# Reshaping a minibinder against a Ruegeria flavin reductase

The surface this binder covered offered aromatic and small side chains to pack against, bordered by charged helix and loop residues. It belonged to a flavin reductase family protein from an unclassified Ruegeria.

Target sequence: MSTPKITASEHESVDETAFRQACGHFPTGVAIVTALDIEGRPIGLTSNSFTSAALSPPMVLWTIGPKSRSFDSFARARFYAVHILRDEQKEIAAHFAGRSDDKFRDLEWQAGTQGLPILPDFSVCMECAVEDVHPCGNQRLMIGRVVNIRQNESTGSLFYFHSTFGALDRPVTDQ

Starting binder, 64 residues: MKFKFEKYSELQIKAYFAIFDWIQDEISDEEAKNILLEIYEEFVKRGDEEGAKAVREYLKDFEN

Co-folded model of the target and the binder:
């Protein structure tokens, strides 16, 4: 008497619309990730896929897909900076979500570790060394080790929920 | 002192967020195109030629 086996061919595909709708139930933070391209020019994009991954060593991860014009440059980058956004930063999040030819043209920034573009405002900025880049469907999973942290005072966070950007003012307290 | 970035109208922000959703695979190519077309028509209705031109450039990503 044999045990039934489940094969990979019995794995049914999930409807893309249903999957997107399901993911919309999970609120995320919003970040801007910056790096330098191969010619040393600043690149940046808005991401909602950032999360912490490990404490020892401090590791983070995020994903980038081929629809981003900076996909190849980020996939090759050895360093990047993650700017976690506070509640009042919806417009700069939109700016880096756009597809302009030069997102940095009228935007001051300062060089950080390895010359990384550090934006003038954020809640937290983490400069990361790329540890690994792995395929994840049509995306790349970017795994980074945090090498520097900058923090500003912040009372709220920008979030992404049900395909809408919103703002959290402060944590719920029992006071 | 907080840095304030105030460059875009609400309609421009809506267009950029549709692009963001599309790049993140949160909406389909067709959904993104339809949203951008509606925004384009609103810019034209308002006589905002700069906004309409910008959205038309984004719509090129959905050709072919």
């Amino acid at each position: 008497m044999s045990t039934p086996k489940i094969t990979a061919s019995e794995h049914e595909s999930v409807d893309e619309t249903a999957f997107r709708q399901a993911c919309g139930h999970f609120p995320t933070g919003v970040a801007i990730v910056t790096a330098l391209d191969i010619e040393g020019r600043p690149i940046g994009l808005t991401s909602n896929s950032f999360t912490s991954a490990a404490l020892s060593p401090p590791m983070v991860l995020w994903t980038i897909g081929p629809k981003s014009r900076s996909f190849d440059s980020f996939a090759r980058a050895r360093f990047y900076a993650v700017h976690i956004l506070r509640d009042e930063q919806k417009e700069i999040a939109a700016h880096f979500a756009g597809r302009s030819d030069d997102k940095f043209r009228d935007l001051e920034w300062q060089a950080g570790t390895q010359g990384l573009p550090i934006l003038p405002d954020f809640s937290v900025c983490m400069e990361c060394a790329v540890e690994d880049v792995h395929p994840c469907g049509n995306q790349r999973l970017m795994i980074g080790r945090v090498v520097n942290i900058r923090q500003n005072e912040s009372t709220g966070s920008l979030f992404y929920f049900h395909s809408t950007f919103g703002a959290l003012d402060r944590p719920v307290t029992d006071q | 002192m907080k840095f304030k970035f105030e460059k875009y109208s609400e309609l421009q922000i809506k267009a950029y967020f549709a692009i963001f959703d599309w790049i993140q695979d949160e909406i389909s190519d067709e959904e993104a195109k339809n949203i951008l077309l509606e925004i384009y028509e609103e810019f034209v209705k308002r006589g905002d030629e700069e906004g309409a031109k910008a959205v038309r450039e984004y719509l090129k990503d959905f050709e072919n």

Nothing was measured experimentally: all structures and binding effects were computational predictions. Each variant carried several binder mutations and was compared with its parent, the best design up to then.

## Phe3Gln, Lys7Arg, Ser28Glu

Mutating phenylalanine 3 to glutamine, lysine 7 to arginine and serine 28 to glutamate left predicted affinity about unchanged. Gln3 gave up loop packing against target Leu107, Pro120 and Asp121, while Arg7 hydrogen-bonded to the target's Asp106 backbone and Glu28 paired with its Arg20. Gains and losses may have cancelled, and the parent stayed.

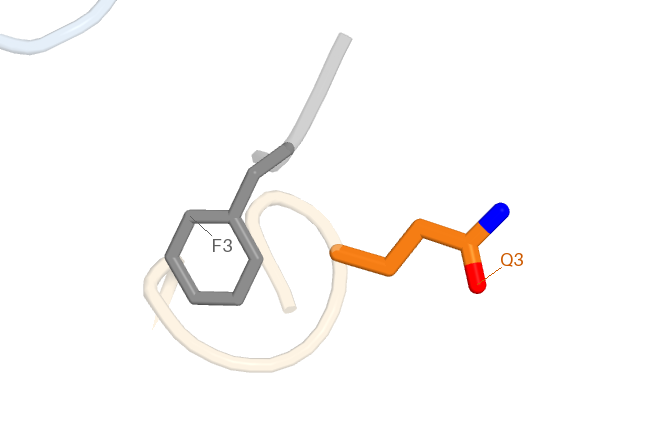
Phenylalanine 3 to glutamine, with the old binder overlaid on the new pose, the old side chain gray and the new orange; target residues, blue in other close-ups, are too distant to appear. Only one of the repeated predictions is pictured each time, with dashes for its possible hydrogen bonds; the text goes by what most predictions agree on, which may be fewer bonds.

## Tyr8Phe, Phe20Tyr, Ile23Arg

With tyrosine 8 to phenylalanine, phenylalanine 20 to tyrosine and isoleucine 23 to arginine, predicted binding was weaker. No reliable pose emerged, so explanations were tentative. Tyr8 had hydrogen-bonded to target His95, and Phe20 had nestled among target Thr46, Ser47, Asn48, Ala97, Tyr160 and Phe165, where a hydroxyl might not fit. Arginine could also have been repelled by target Lys67 and Arg99.

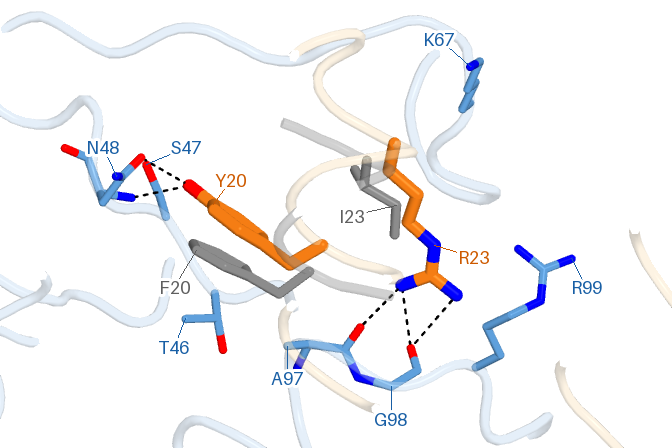
Phenylalanine 20 to tyrosine and isoleucine 23 to arginine, with target Thr46, Asn48, Lys67 and Arg99.

## Ile23Val, Ile35Lys

Isoleucine 23 to valine with isoleucine 35 to lysine increased predicted affinity, giving a new parent. On the first helix, the smaller valine kept target Lys67 and Ser68 but released Arg99. Position 35, on the second helix, made no lasting target contact. Elsewhere, binder Lys7 paired with target Asp106 and binder Tyr16 reached target His95, perhaps reflecting subtle reseating.

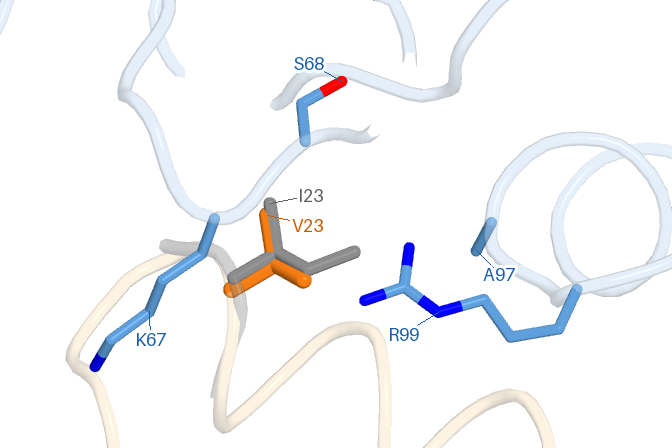
Isoleucine 23 to valine, beside target Lys67, Ser68 and Arg99.

## Lys2Ile, Phe17Ile, Phe20Tyr

For lysine 2 to isoleucine, phenylalanine 17 to isoleucine and phenylalanine 20 to tyrosine, the predicted effect was strongly negative. The pose was again uncertain. Phe17 had rested against target Lys90, Ala94 and Phe165, so neighboring helix contacts were altered together. Tyr20 recurred as a suspect, though never tested alone.

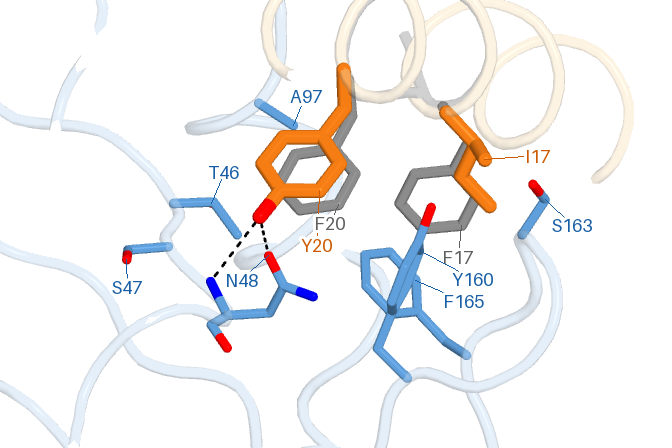
Phenylalanines 17 and 20 to isoleucine and tyrosine, respectively, near target Thr46, Tyr160 and Phe165.

## Glu6Lys, Asp21Leu, Asp61Ile

Predicted affinity decreased with glutamate 6 to lysine, aspartate 21 to leucine and aspartate 61 to isoleucine. Position 6 stayed peripheral. Leu21 traded a hydrogen bond to target Tyr160 for packing on Ser163, and Ile61 traded salt bridges to target Arg69 and Arg99 for packing on Arg99. These polar partners apparently suited aspartate better.

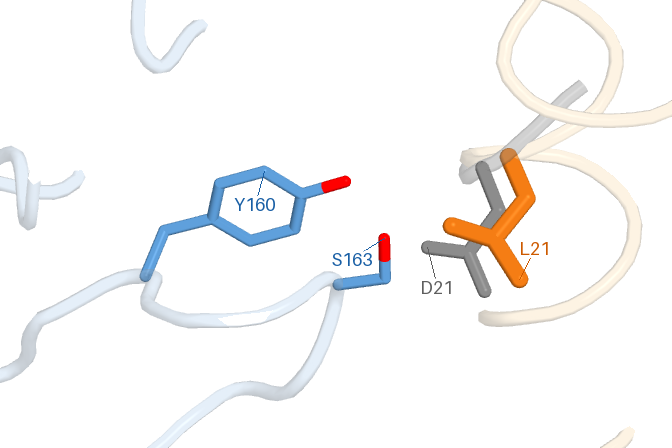
Aspartate 21 to leucine, beside target Tyr160 and Ser163.

## Lys7Arg, Phe17Leu

The predicted effect of lysine 7 to arginine and phenylalanine 17 to leucine was roughly neutral, leaving the parent in place. Arg7 lost the salt bridge to target Asp106, and Leu17 retained only target Phe165. Binder Asp21 gained a hydrogen bond to target Ser163, possibly compensating. Position 17 seemed not to require a ring.

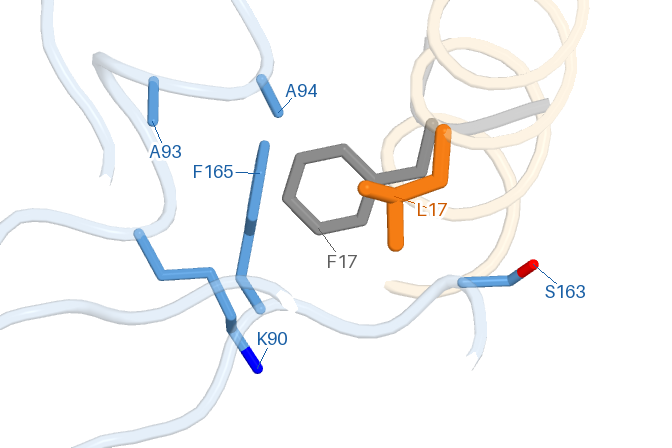
Phenylalanine 17 to leucine, near target Lys90, Ala94 and Phe165.

## Met1Ser, Phe3Tyr, Glu26Ala

The variant with methionine 1 to serine, phenylalanine 3 to tyrosine and glutamate 26 to alanine was superior by the score and became the parent. Neither Ser1 nor Tyr3 held the target steadily, and Ala26 lost the packing against target Tyr160. An unfavorable approach of binder Lys2 to target Arg86 disappeared, but otherwise the contacts did not explain the gain.

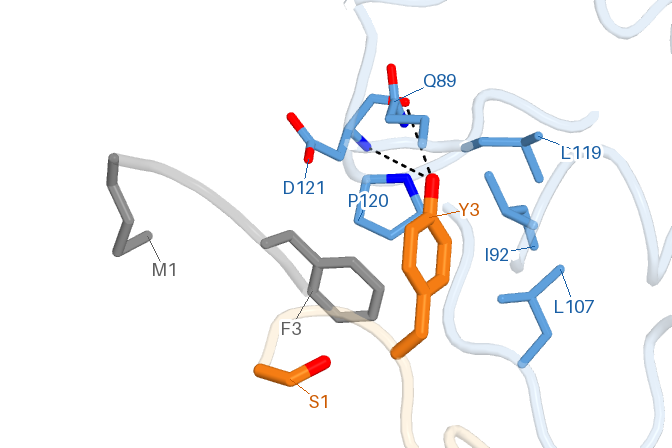
Phenylalanine 3 to tyrosine and methionine 1 to serine, with the old binder overlaid on the new pose near target Leu107, Pro120 and Asp121.

## Tyr3Ile, Glu6Ser, Phe17Asn

After tyrosine 3 to isoleucine, glutamate 6 to serine and phenylalanine 17 to asparagine, predicted affinity was lower. Ile3 and Ser6 only grazed the target. Asn17 hydrogen-bonded to target Tyr160 and Ser163 but left Lys90 and Ala94, while binder Tyr8 lost target Glu91. The new bonds may not have repaid the cost of burying a polar amide.

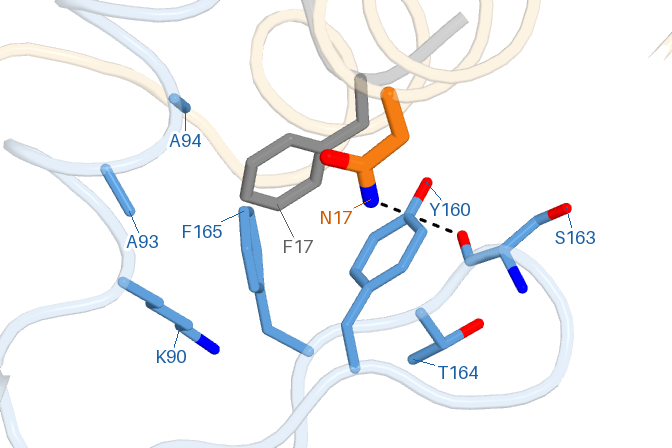
Phenylalanine 17 to asparagine, among target Ala94, Tyr160, Ser163 and Phe165.

## Phe20Lys, Asp21Ala

Phenylalanine 20 to lysine and aspartate 21 to alanine made predicted binding much weaker. Lys20 hydrogen-bonded to target Asn48 but lost the ring's packing against Ser47, Tyr160 and Phe165. Ala21 could not keep the hydrogen bond to target Tyr160. Placing a charge in that pocket was plausibly costly.

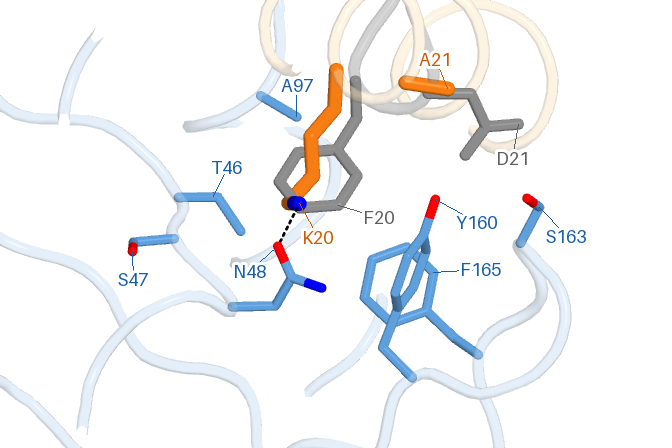
Phenylalanine 20 to lysine and aspartate 21 to alanine, with target Asn48, Tyr160 and Phe165.

## Lys2Tyr, Tyr8Arg

Lysine 2 to tyrosine together with tyrosine 8 to arginine sharply decreased predicted affinity. Tyr2 found target Pro120, but Arg8 merely brushed target Glu91 and His95, where tyrosine had packed and hydrogen-bonded. Binder Phe20 also lost target Phe165. The tyrosine at position 8 probably helped seat the binder.

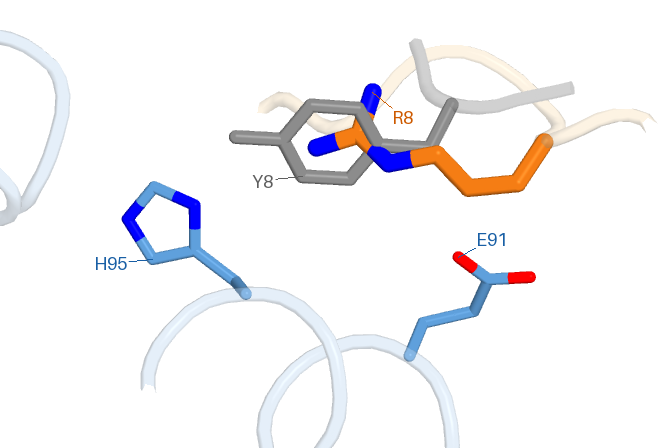
Tyrosine 8 to arginine, beside target Glu91 and His95.

## Tyr16Glu, Phe17Met, Ile19Met

The predicted effect was positive for tyrosine 16 to glutamate, phenylalanine 17 to methionine and isoleucine 19 to methionine, and all were carried forward. Glu16 kept only target Ala94, and Met19 stayed against target Arg99. Met17 left target Lys90 but added Ala97 and Tyr160 to Ala94 and Phe165, suggesting that a flexible hydrophobe fitted well. Binder Lys2 and Glu10 gained salt bridges to target Glu108 and Lys90, respectively. No single mutation could be credited.

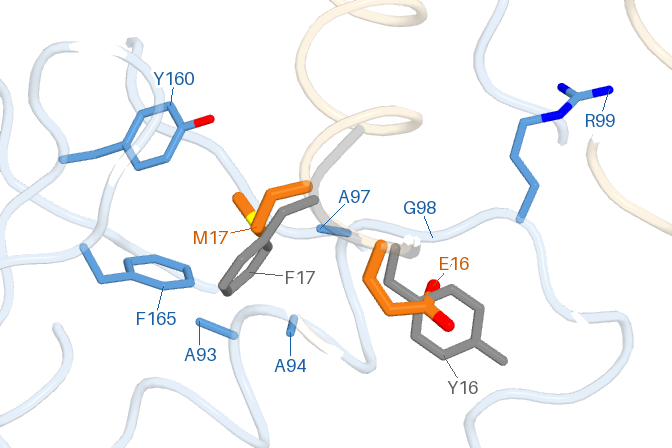
Phenylalanine 17 to methionine and tyrosine 16 to glutamate, near target Ala94, Ala97, Tyr160 and Phe165.

## Phe5Tyr, Ile27Trp

Phenylalanine 5 to tyrosine and isoleucine 27 to tryptophan produced a variant about level with the parent by the score, and it was not adopted. Tyr5 preserved the loop's packing against target Glu91, Ile92, His95 and Leu107, while Trp27 remained at the fringe. Either ring seemed acceptable at position 5.

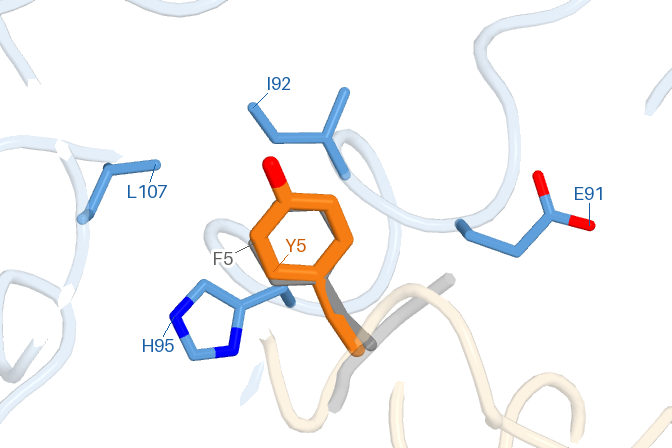
Phenylalanine 5 to tyrosine, among target Glu91, Ile92, His95 and Leu107.

## Phe5Glu, Glu10Ile, Tyr58Phe

Predicted affinity was far lower with phenylalanine 5 to glutamate, glutamate 10 to isoleucine and tyrosine 58 to phenylalanine. Without a dependable pose, the causes could only be inferred. Glu5 replaced a ring with an acid near target Glu91, Ile10 could not pair with target Lys90, and Phe58 lacked the hydroxyl that had bonded to the target's Arg99 backbone.

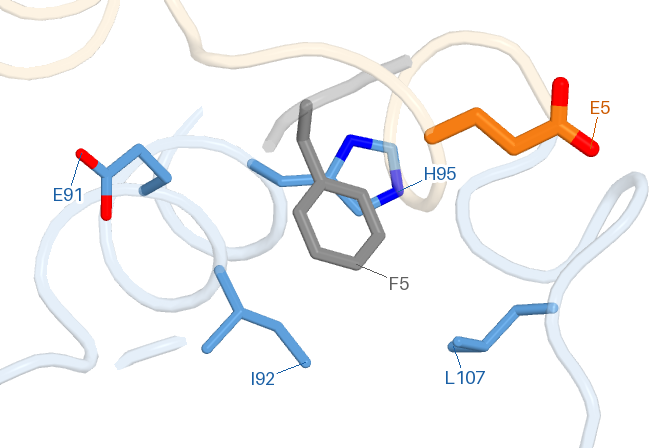
Phenylalanine 5 to glutamate, overlaid on the parent's pose near target Glu91, Ile92, His95 and Leu107.

## Tyr3Phe, Phe5Tyr

Combining tyrosine 3 to phenylalanine with phenylalanine 5 to tyrosine was inferior by the score. In this parent, Tyr3 lay against target Asp106 and Leu107 and hydrogen-bonded to the Glu108 backbone. Phe3 lost that bond and settled on target Ile92 and Leu107, both of which Tyr5 relinquished. Since Tyr5 had been tolerated earlier, the missing hydroxyl at position 3 was the likelier cause.

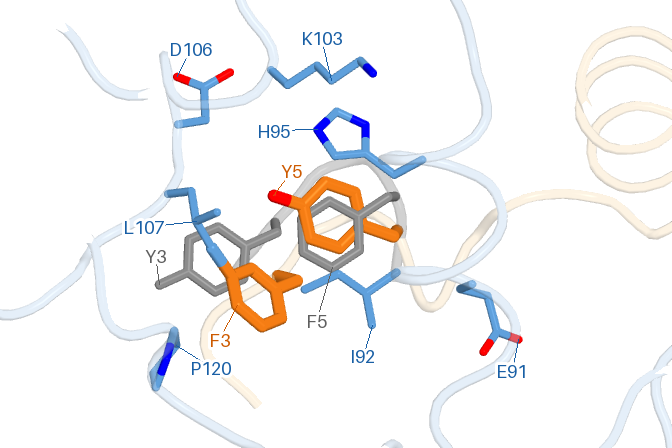
Tyrosine 3 to phenylalanine and phenylalanine 5 to tyrosine, near target Ile92, Asp106 and Leu107.

## Phe20Leu, Asp25Gln

Phenylalanine 20 to leucine and aspartate 25 to glutamine weakened predicted binding. Leu20 kept only target Thr46 and Tyr160, apparently underfilling the pocket. Neutral Gln25 still hydrogen-bonded to target Asn138 but lost the salt bridge to Lys67 and the backbone bond with Arg20.

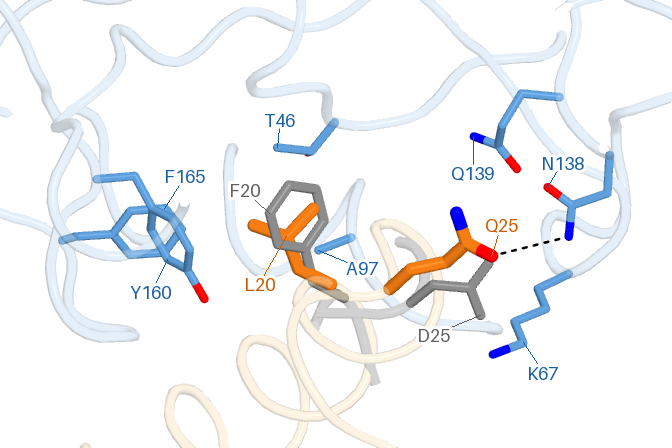
Phenylalanine 20 to leucine and aspartate 25 to glutamine, with target Thr46, Lys67, Asn138 and Tyr160.

## Gln24Asn, Glu38Ala

With glutamine 24 to asparagine and glutamate 38 to alanine, predicted affinity was higher, and both were kept. Gln24 had skimmed target Asn48 and Gln139, whereas Asn24 made no lasting contact, nor did position 38 before or after. The contacts left this gain unexplained.

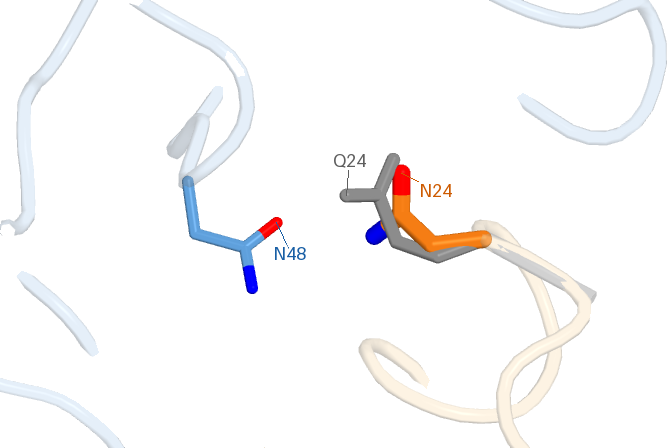
Glutamine 24 to asparagine, near target Asn48.

## What the predictions favored

That last variant was the best overall, far superior to the start by the score, with a confidently predicted interface.

Final binder: SKYKFEKYSELQIKAEMAMFDWVNDAISDEEAKNKLLAIYEEFVKRGDEEGAKAVREYLKDFEN

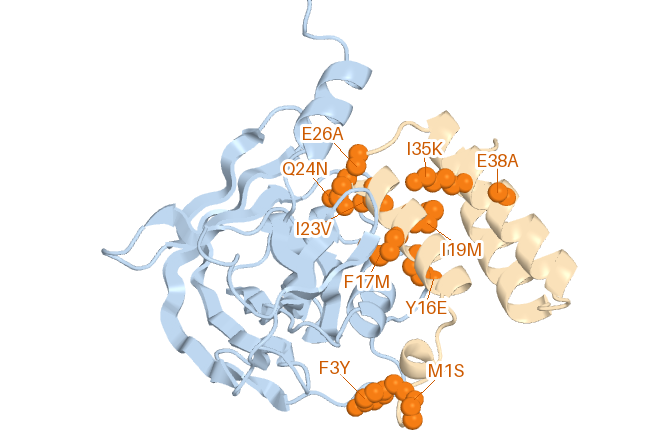
The final complex, with the target pale blue, the binder pale orange and side chains differing from the start as orange spheres.

Because mutations came in groups, each preference remained an inference. At the center, the predictions favored binder Phe20 in the pocket around target Thr46, Ala97 and Tyr160, with a hydrophobe such as methionine at 17 and a compact valine at 23. In the binder's opening loop, they favored Tyr3 against target Leu107 and Glu108, an aromatic at 5, and Tyr8 against target His95. Around the edge, they favored binder Asp21 for target Tyr160 and Ser163, and acids at 10, 25 and 61 for target Lys90, Lys67 and Arg99, respectively.

The changes to avoid were replacing Phe20 with tyrosine, lysine or leucine, putting a charge at 5 or 8 or asparagine at 17, and stripping those acids of their charge.